Nanobody recognition of a helical surface on YoeB

The site on the bacterial endoribonuclease YoeB posed a problem of mixed chemistry. Its largely helical surface set leucine, isoleucine and valine beside amides and charged groups, so a binder had to cover hydrocarbon without leaving polar atoms deprived of both water and a partner.

Target sequence: MPKKQKLKNLELSSTALKDLAYWQRTDPKKVERINALIEAILENPEVGIGKPERLKYNWEGLWSRRIDHTHRILYMVQGDTLFIAQMRFHY

Starting nanobody sequence: ELQLVESGGGLVQAGGSLTVSCAASGFIFRLYAMGWSRQAPGKERELVAYIDTGGSTYYEDTVKGRFTISRDNAKNTLYLQMNSLKPEDTAMYYCARYLTPDGPPEYWGQGTQVTVSG

Folding the sequences together gives this model.
Amino acid sequence: MPKKQKLKNLELSSTALKDLAYWQRTDPKKVERINALIEAILENPEVGIGKPERLKYNWEGLWSRRIDHTHRILYMVQGDTLFIAQMRFHY
Amino acid sequence: ELQLVESGGGLVQAGGSLTVSCAASGFIFRLYAMGWSRQAPGKERELVAYIDTGGSTYYEDTVKGRFTISRDNAKNTLYLQMNSLKPEDTAMYYCARYLTPDGPPEYWGQGTQVTVSG
């Protein structure tokens, strides 16, 4: 039986960095939520808090988890690296 | 368990240089602004340097041009390079984690002593 391996590396896109800065300025409690989500994703990208959902079409390989009712964290796994694509929906 | 562990302090002569380091664990380091504060005997703890998640820095006026804050997000480590040290830089140096850019730090390490003689 293969053992589950924790992801070793974390990378944020330029969009994710801008989204993080937005949360730090406007709602710091969201940063704590995002921290918890990323910890859960690093342990298991497909199962855990935030209602993980695999995206389709041009987003193949990307997943989402809910930050709140409006906002999502979008991520993908590339080898042993967790890549965060964004942390905010734009309307 | 959140930990901030400072190291690299010591005794140095005036005009000398020293680097202090802070190893962070128990949280996703990449997400947080970090800083160094110091406390001299009989004085309040004061912010020395600050670095946000994008790498932008702030320095207290008396250390500008002499101190450089940096972070290594891959190693979860915060640094303070101190050059042209003066006796008035003598203090316990504390690593701090910030939640908001303009707010007080949420967590502190145990500190590392820097003593500047001369």
């Amino acid at each position: 039986m293969p053992k589950k391996q924790k992801l070793k590396n974390l990378e944020l896109s330029s969009t994710a960095l801008k989204d993080l800065a937005y949360w730090q300025r406007t709602d710091p409690k969201k940063v704590e939520r995002i921290n918890a989500l990323i910890e859960a994703i690093l342990e298991n990208p497909e199962v855990g808090i935030g209602k993980p959902e695999r995206l389709k079409y041009n987003w193949e390989g990307l997943w989402s988890r809910r930050i709140d009712h409006t906002h999502r964290i979008l991520y993908m796994v590339q080898g042993d690296t967790l890549f965060i694509a964004q942390m905010r929906f734009h309307y | 368990e959140l930990q901030l562990v400072e190291s690299g302090g010591g005794l140095v002569q005036a005009g000398g240089s020293l680097t202090v380091s802070c190893a962070a664990s128990g949280f996703i380091f990449r997400l947080y602004a970090m800083g160094w504060s110091r406390q001299a005997p009989g004085k309040e703890r004061e912010l020395v340097a600050y670095i946000d998640t994008g790498g932008s820095t702030y320095y207290e006026d008396t250390v500008k041009g002499r101190f450089t804050i940096s972070r290594d997000n891959a190693k979860n480590t915060l640094y303070l390079q101190m050059n042209s040290l003066k006796p008035e830089d003598t203090a316990m140096y504390y690593c701090a984690r910030y939640l908001t850019p303009d707010g007080p730090p949420e967590y502190w390490g145990q500190g590392t002593q820097v003593t500047v003689s001369g």

All structures and binding effects were computed rather than measured, and may be mistaken. Numbering runs sequentially along each chain, not by an antibody scheme, and residues belong to the binder unless assigned to the target.

At the start, I28, L31 and Y32 of CDR1 gathered around target N35. T53 of CDR2 met target L20 and Q24, while CDR3 lay against target Q24, P28 and E32. Each trial altered the best design so far and was compared with it.

1. The L31V mutant looked like a step backward in predicted binding. L31 had nestled among target L20, I34, N35 and I38, with its backbone hydrogen-bonded to target Q24. The variant could not be placed reliably, but valine, a carbon shorter, probably fell short of this mostly nonpolar patch.

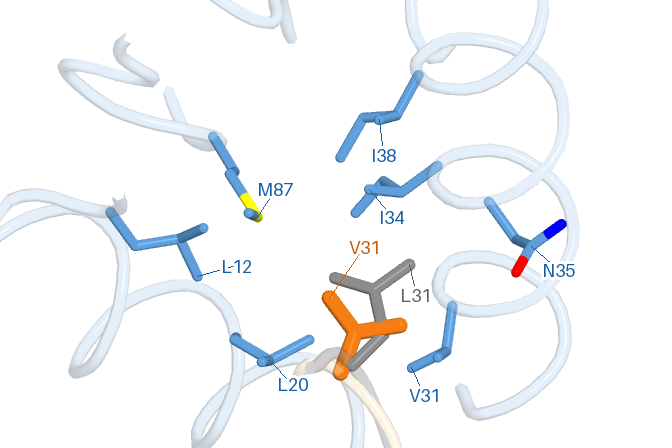
L31V laid onto the earlier pose, with the old side chain gray, the new one orange and target residues, including L20, I34, N35 and I38, blue. Dashes in these pictures mark polar contacts in a single prediction; the discussion ignores those that don't recur across predictions.

2. L31V/Y32F was predicted to destabilize the complex. Besides shortening L31, it removed the hydroxyl from Y32, which had rested on target V31 and N35 and hydrogen-bonded to the latter. No dependable structure emerged, and since L31V had already fared poorly alone, the effect of phenylalanine remained unclear.

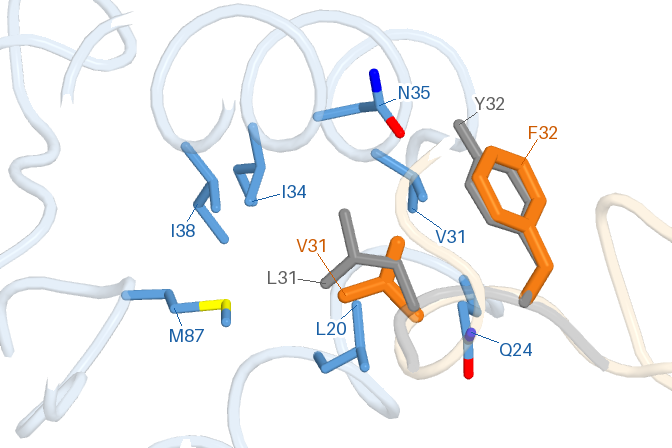
L31V/Y32F overlaid on the earlier pose, near target L20, V31, N35 and I38.

3. L99F/E106D likely made a poorer binder, according to the prediction. L99 had touched target P28 and E32, and E106 had placed its negative charge near that same glutamate. The pair added an aromatic ring and shortened the acid without neutralizing it, but the new geometry was too uncertain to show which mattered.

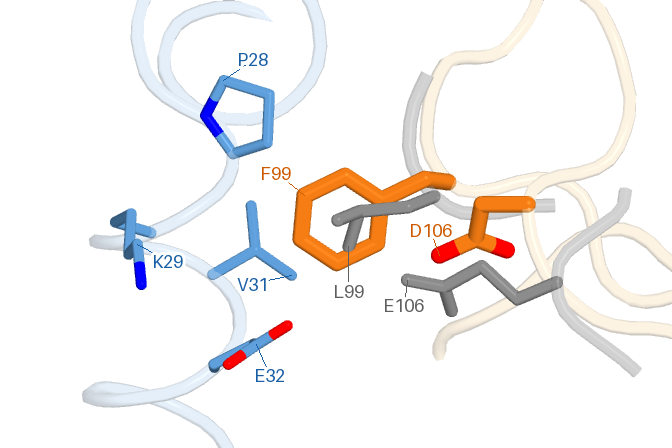
L99F/E106D beside target P28, K29, V31 and E32.

4. The predicted binding of the I28F/T100P variant was judged worse. I28 had lain across target N35, I38 and E39, with a backbone hydrogen bond to N35, and T100 had met target P28. The variant's position was unresolved, and either the larger ring or proline's backbone constraint could have been responsible.

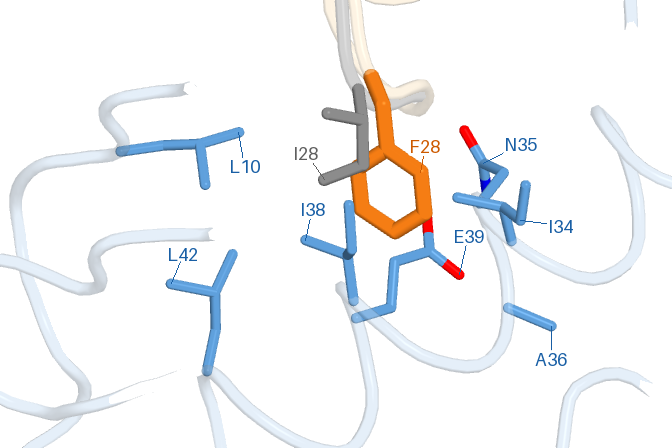
I28F on the earlier pose, near target N35, I38, E39 and L42.

5. The I28T/T53V mutant looked like a setback in modelled binding. It put a smaller, polar side chain where I28 had covered target I38, and removed the hydroxyl of T53, which had hydrogen-bonded to target Q24. Both changes plausibly mismatched the local polarity, although no reliable structure supported this reading.

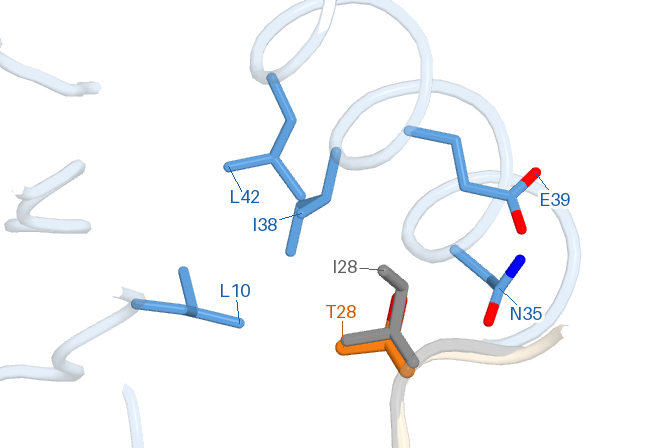
I28T on the earlier pose, beside target N35, I38 and E39.

6. The computed outcome of Y32N/T53H was a less stable complex. Asparagine lacked the ring that had lain against target V31 and N35, while histidine needed more room than threonine beside target L20 and Q24. The new contacts were undetermined, and the starting design remained in place.

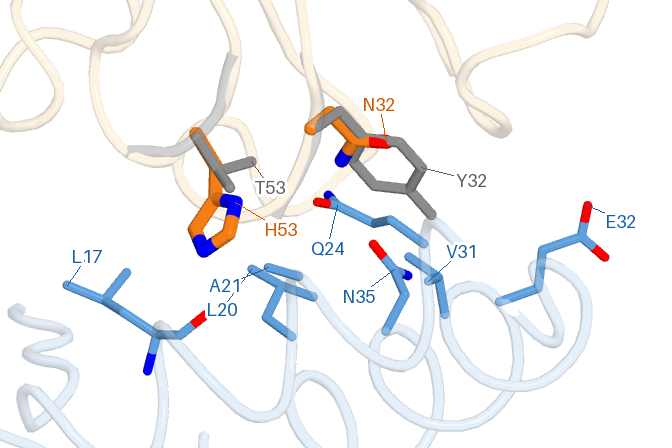
Y32N/T53H on the earlier pose, among target L20, Q24, V31 and N35.

7. R30A/A33I was predicted to give a better binder than the best design so far. R30 had leaned on target L12, which alanine only grazed, whereas I33 turned a marginal contact with target Q24 into real packing. The added surface may have helped, as may the removal of a long, flexible cation. Both substitutions were carried forward.

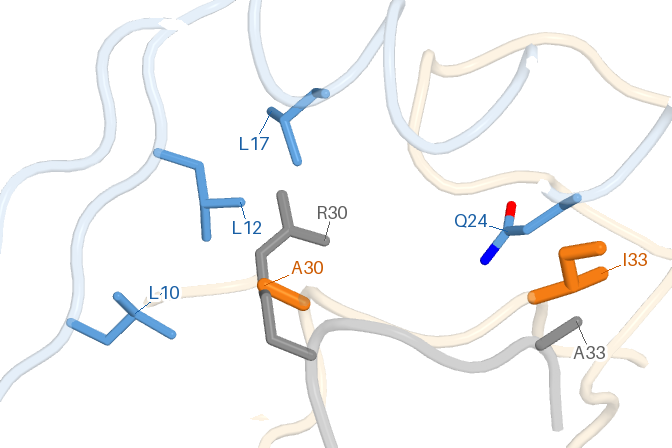
R30A/A33I with target L10, L12, L17 and Q24.

8. The T100S variant was judged far better in predicted binding. Serine gave up threonine's contact with target P28 and merely brushed target Q24. Elsewhere, the hydrogen bond from Y32 to target N35, absent from the preceding design, returned. Losing a methyl group may have let the loops settle more comfortably, though the contacts hardly explained so large a gain. T100S was retained.

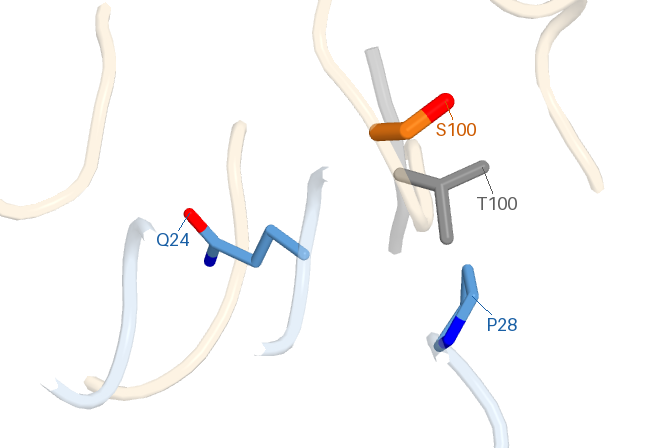
T100S beside target Q24 and P28.

9. The L99W mutant looked like a large step backward in computed binding. Leucine had rested against target P28, and with tryptophan no convincing arrangement was found. As a lone substitution, it suggested that this part of CDR3 had little tolerance for a bulky ring.

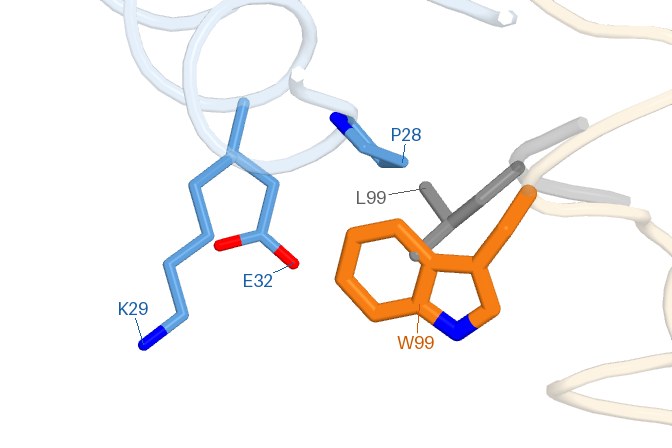
L99W near target P28, K29 and E32.

10. A30T/L99Y was predicted to destabilize the complex greatly. Yet T30 packed against target L12, which alanine had only skimmed, and Y99 kept target P28 while adding packing and a hydrogen bond to target E32. T53 also reached target L17. These additions did not explain the loss, although an aromatic residue at position 99 again accompanied a poor result.

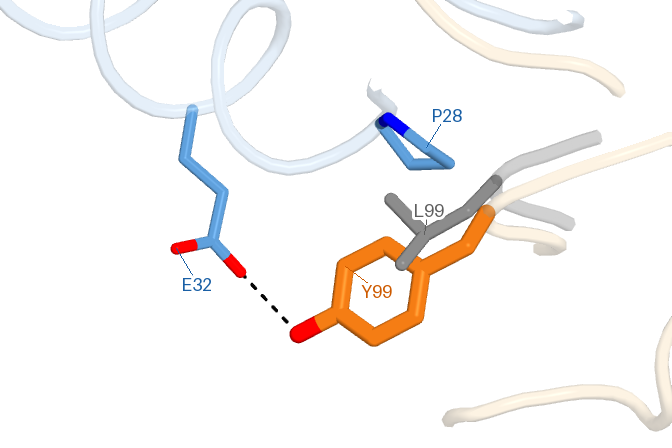
L99Y beside target P28 and E32.

11. I28L/D102N was expected to make a much poorer binder. L28 left target N35, I38 and E39 for target L10, forfeiting the backbone hydrogen bond, while position 102 made no lasting contact before or after. L31 lost target I34 and N35, and Y32 lost target V31. New contacts joined L31 to target L12, D52 to target A21 and T53 to the backbone of target L17, suggesting that the binder had slid to a less favorable position.

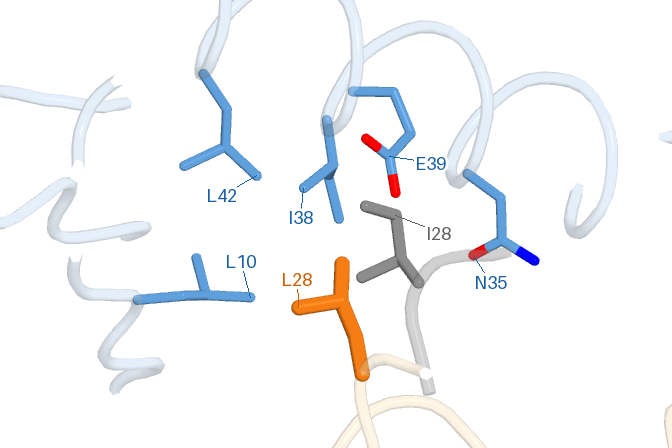
I28L with target L10, N35, I38 and E39.

12. The modelled binding of the I28H/L31W variant was judged far worse. Two aliphatic side chains that had shared target N35 and I38 became rings, one polar and the other very large. The variant had no trustworthy placement, perhaps because flat rings could not follow the same contours.

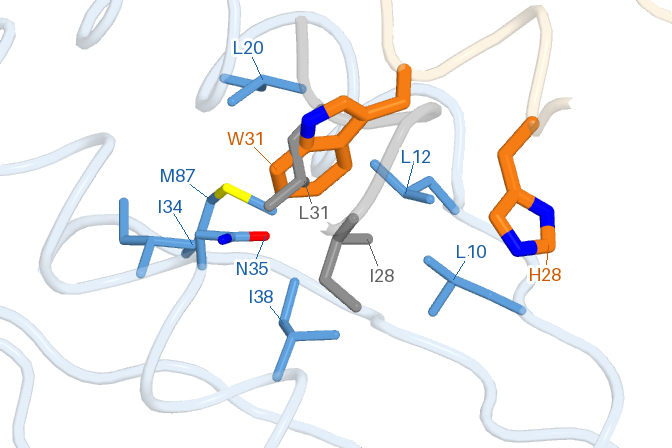
I28H/L31W among target L20, I34, N35 and I38.

13. The I28L/S100K mutant looked like a severe setback in predicted binding. It moved the branch point of the side chain lying on target N35, I38 and E39, and put a long cation where serine had scarcely met target Q24. Without a reliable structure or either substitution tested alone, the cost could not be apportioned.

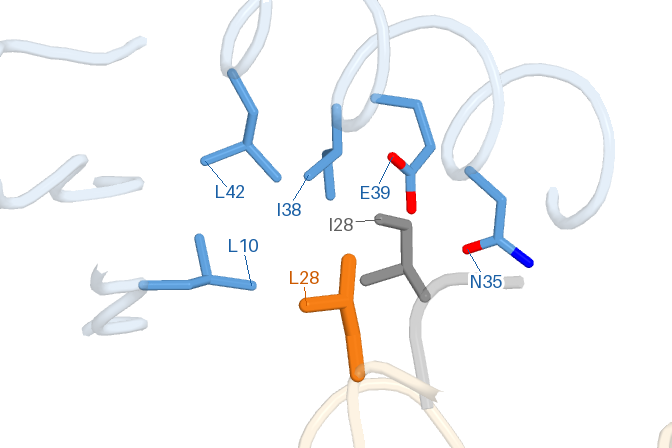
I28L near target N35, I38, E39 and L42.

14. The computed outcome of Y32T was a much less stable complex, with no settled geometry. Tyrosine had covered target V31 and N35 and hydrogen-bonded to the latter. Threonine also carried a hydroxyl, but presumably lacked the reach and broad surface of the ring.

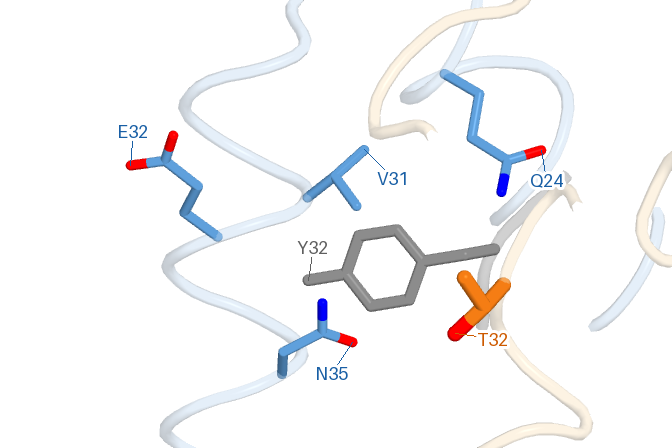
Y32T beside target Q24, V31, E32 and N35.

15. G26Y was predicted to bind about on par with the best design so far. Glycine and tyrosine alike only grazed target E39, suggesting a peripheral position where a ring neither helped nor hindered. The substitution was not kept.

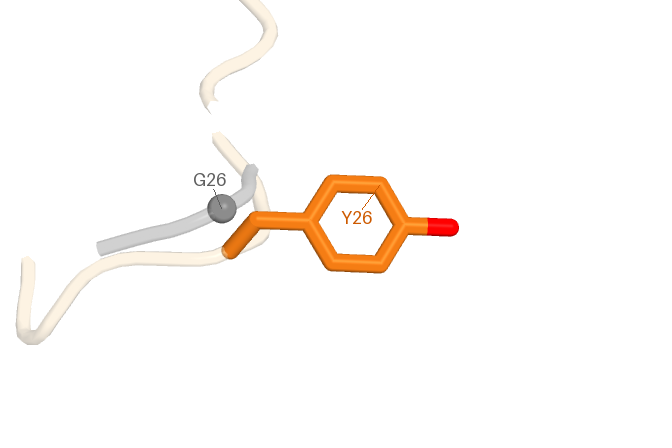
G26Y, with no target residue near enough to be drawn.

16. The I28L/T53P variant was judged worse in computed binding. L28 still lay on target N35, I38 and E39 but lacked the backbone hydrogen bond. P53 kept target L20 and added target Q24, while the unaltered L31 lost target L20 and I34. As in trial 11, the cost may have come partly from disturbing L31.

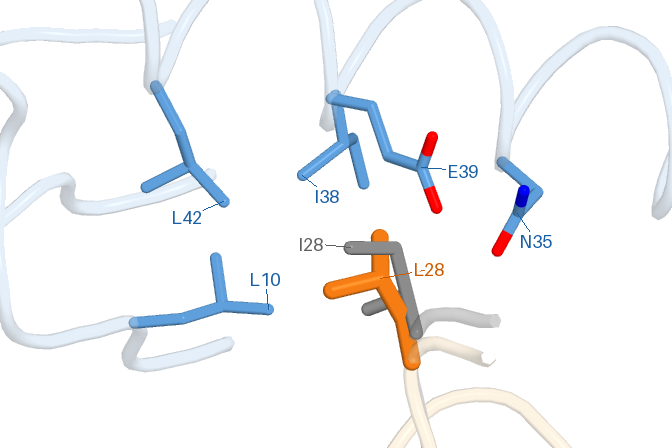
I28L among target L10, N35, I38 and E39.

17. The L31F/T53S mutant looked like a long step backward in modelled binding. Phenylalanine brought a rigid ring to the patch formed by target L20, I34 and I38, and serine trimmed a methyl group from another residue touching target L20. Crowding and lost packing were both plausible, but the new contacts could not be established.

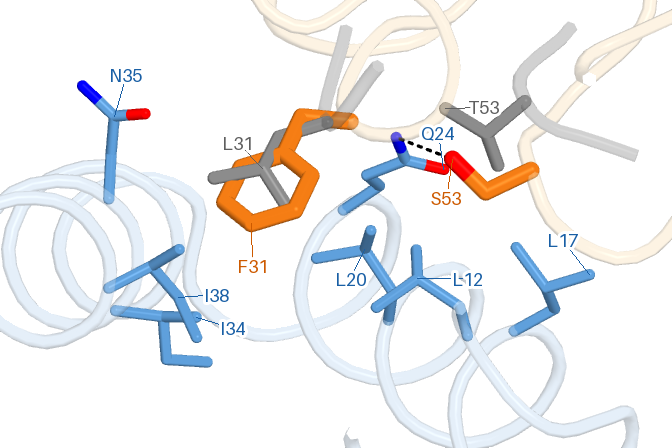
L31F/T53S with target L20, Q24, I34 and I38.

18. L31D was predicted to destabilize the complex severely, and gave no credible bound structure. In leucine's place among target L20, I34 and I38, aspartate would have had to shed water with no countercharge to compensate. Together with L31V, this suggested that the position needed both length and nonpolar character.

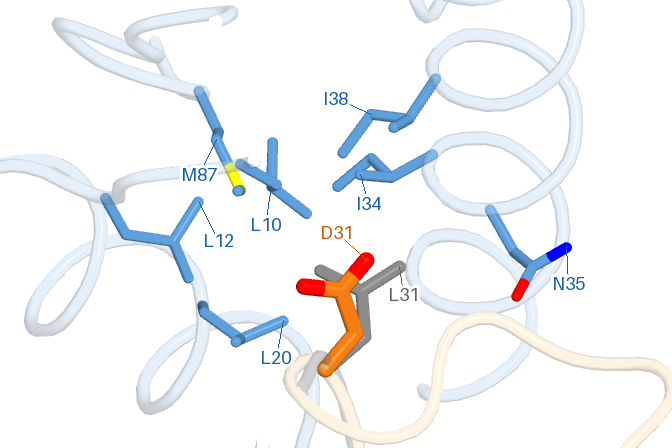
L31D laid onto the earlier pose, among target L20, I34, N35 and I38.

19. L99P/E106D likely made a better binder, according to the prediction, and was kept. P99 only brushed target Q24 and P28, D106 remained near the like charge of target E32, and Y32 lost its hydrogen bond to target N35, so the contacts did not explain the gain. Proline may have stiffened CDR3 in a suitable shape. E106D had also appeared in the unfavorable trial 3, but with a different partner and background, so neither substitution could be credited alone.

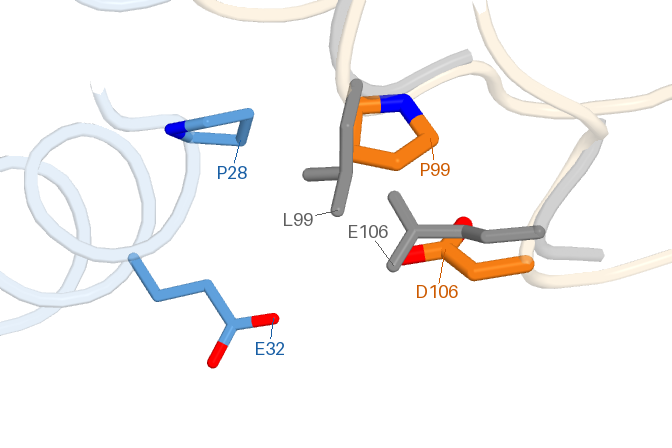
L99P/E106D beside target P28 and E32.

The best design overall was that of trial 19, which carried R30A/A33I/L99P/T100S/E106D and was predicted to bind far better than the start, with a confidently modelled interface.

Final nanobody sequence: ELQLVESGGGLVQAGGSLTVSCAASGFIFALYIMGWSRQAPGKERELVAYIDTGGSTYYEDTVKGRFTISRDNAKNTLYLQMNSLKPEDTAMYYCARYPSPDGPPDYWGQGTQVTVSG

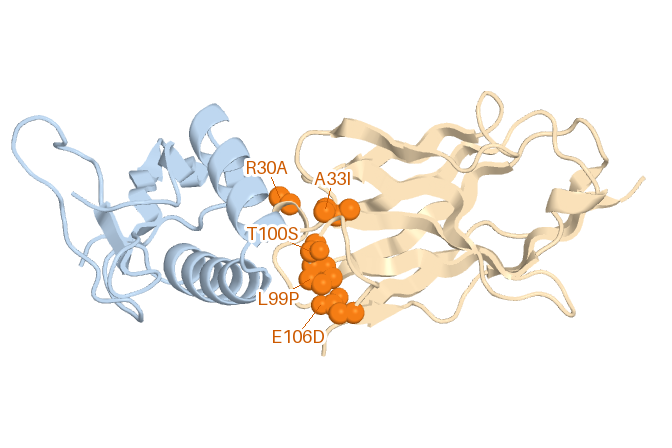
The whole final complex, with the target pale blue, the binder pale orange and side chains differing from the start as orange spheres.

For this target, the predictions favored an interface carried by CDR1. That meant isoleucine at position 28 across target N35, I38 and E39, leucine at 31 against target L20, I34 and I38, and tyrosine at 32 over target V31 and N35. Backbone hydrogen bonds from positions 28 and 31 engaged the target amides N35 and Q24, whereas the tyrosine's hydrogen bond appeared dispensable. In support, T53 rested on target L20, and I33 and P101 on target Q24.

Around this core, the predictions favored serine at 100, alanine at 30 together with isoleucine at 33, and proline at 99 together with aspartate at 106. They disfavored a shorter or acidic residue at 31, threonine in place of the ring at 32, and tryptophan at 99. Rings at 31, other aromatics at 99 and every replacement at 28 or 53 also fared poorly, though these were tested only in pairs. Preserving the fit of CDR1 appeared to matter more than adding contacts around it.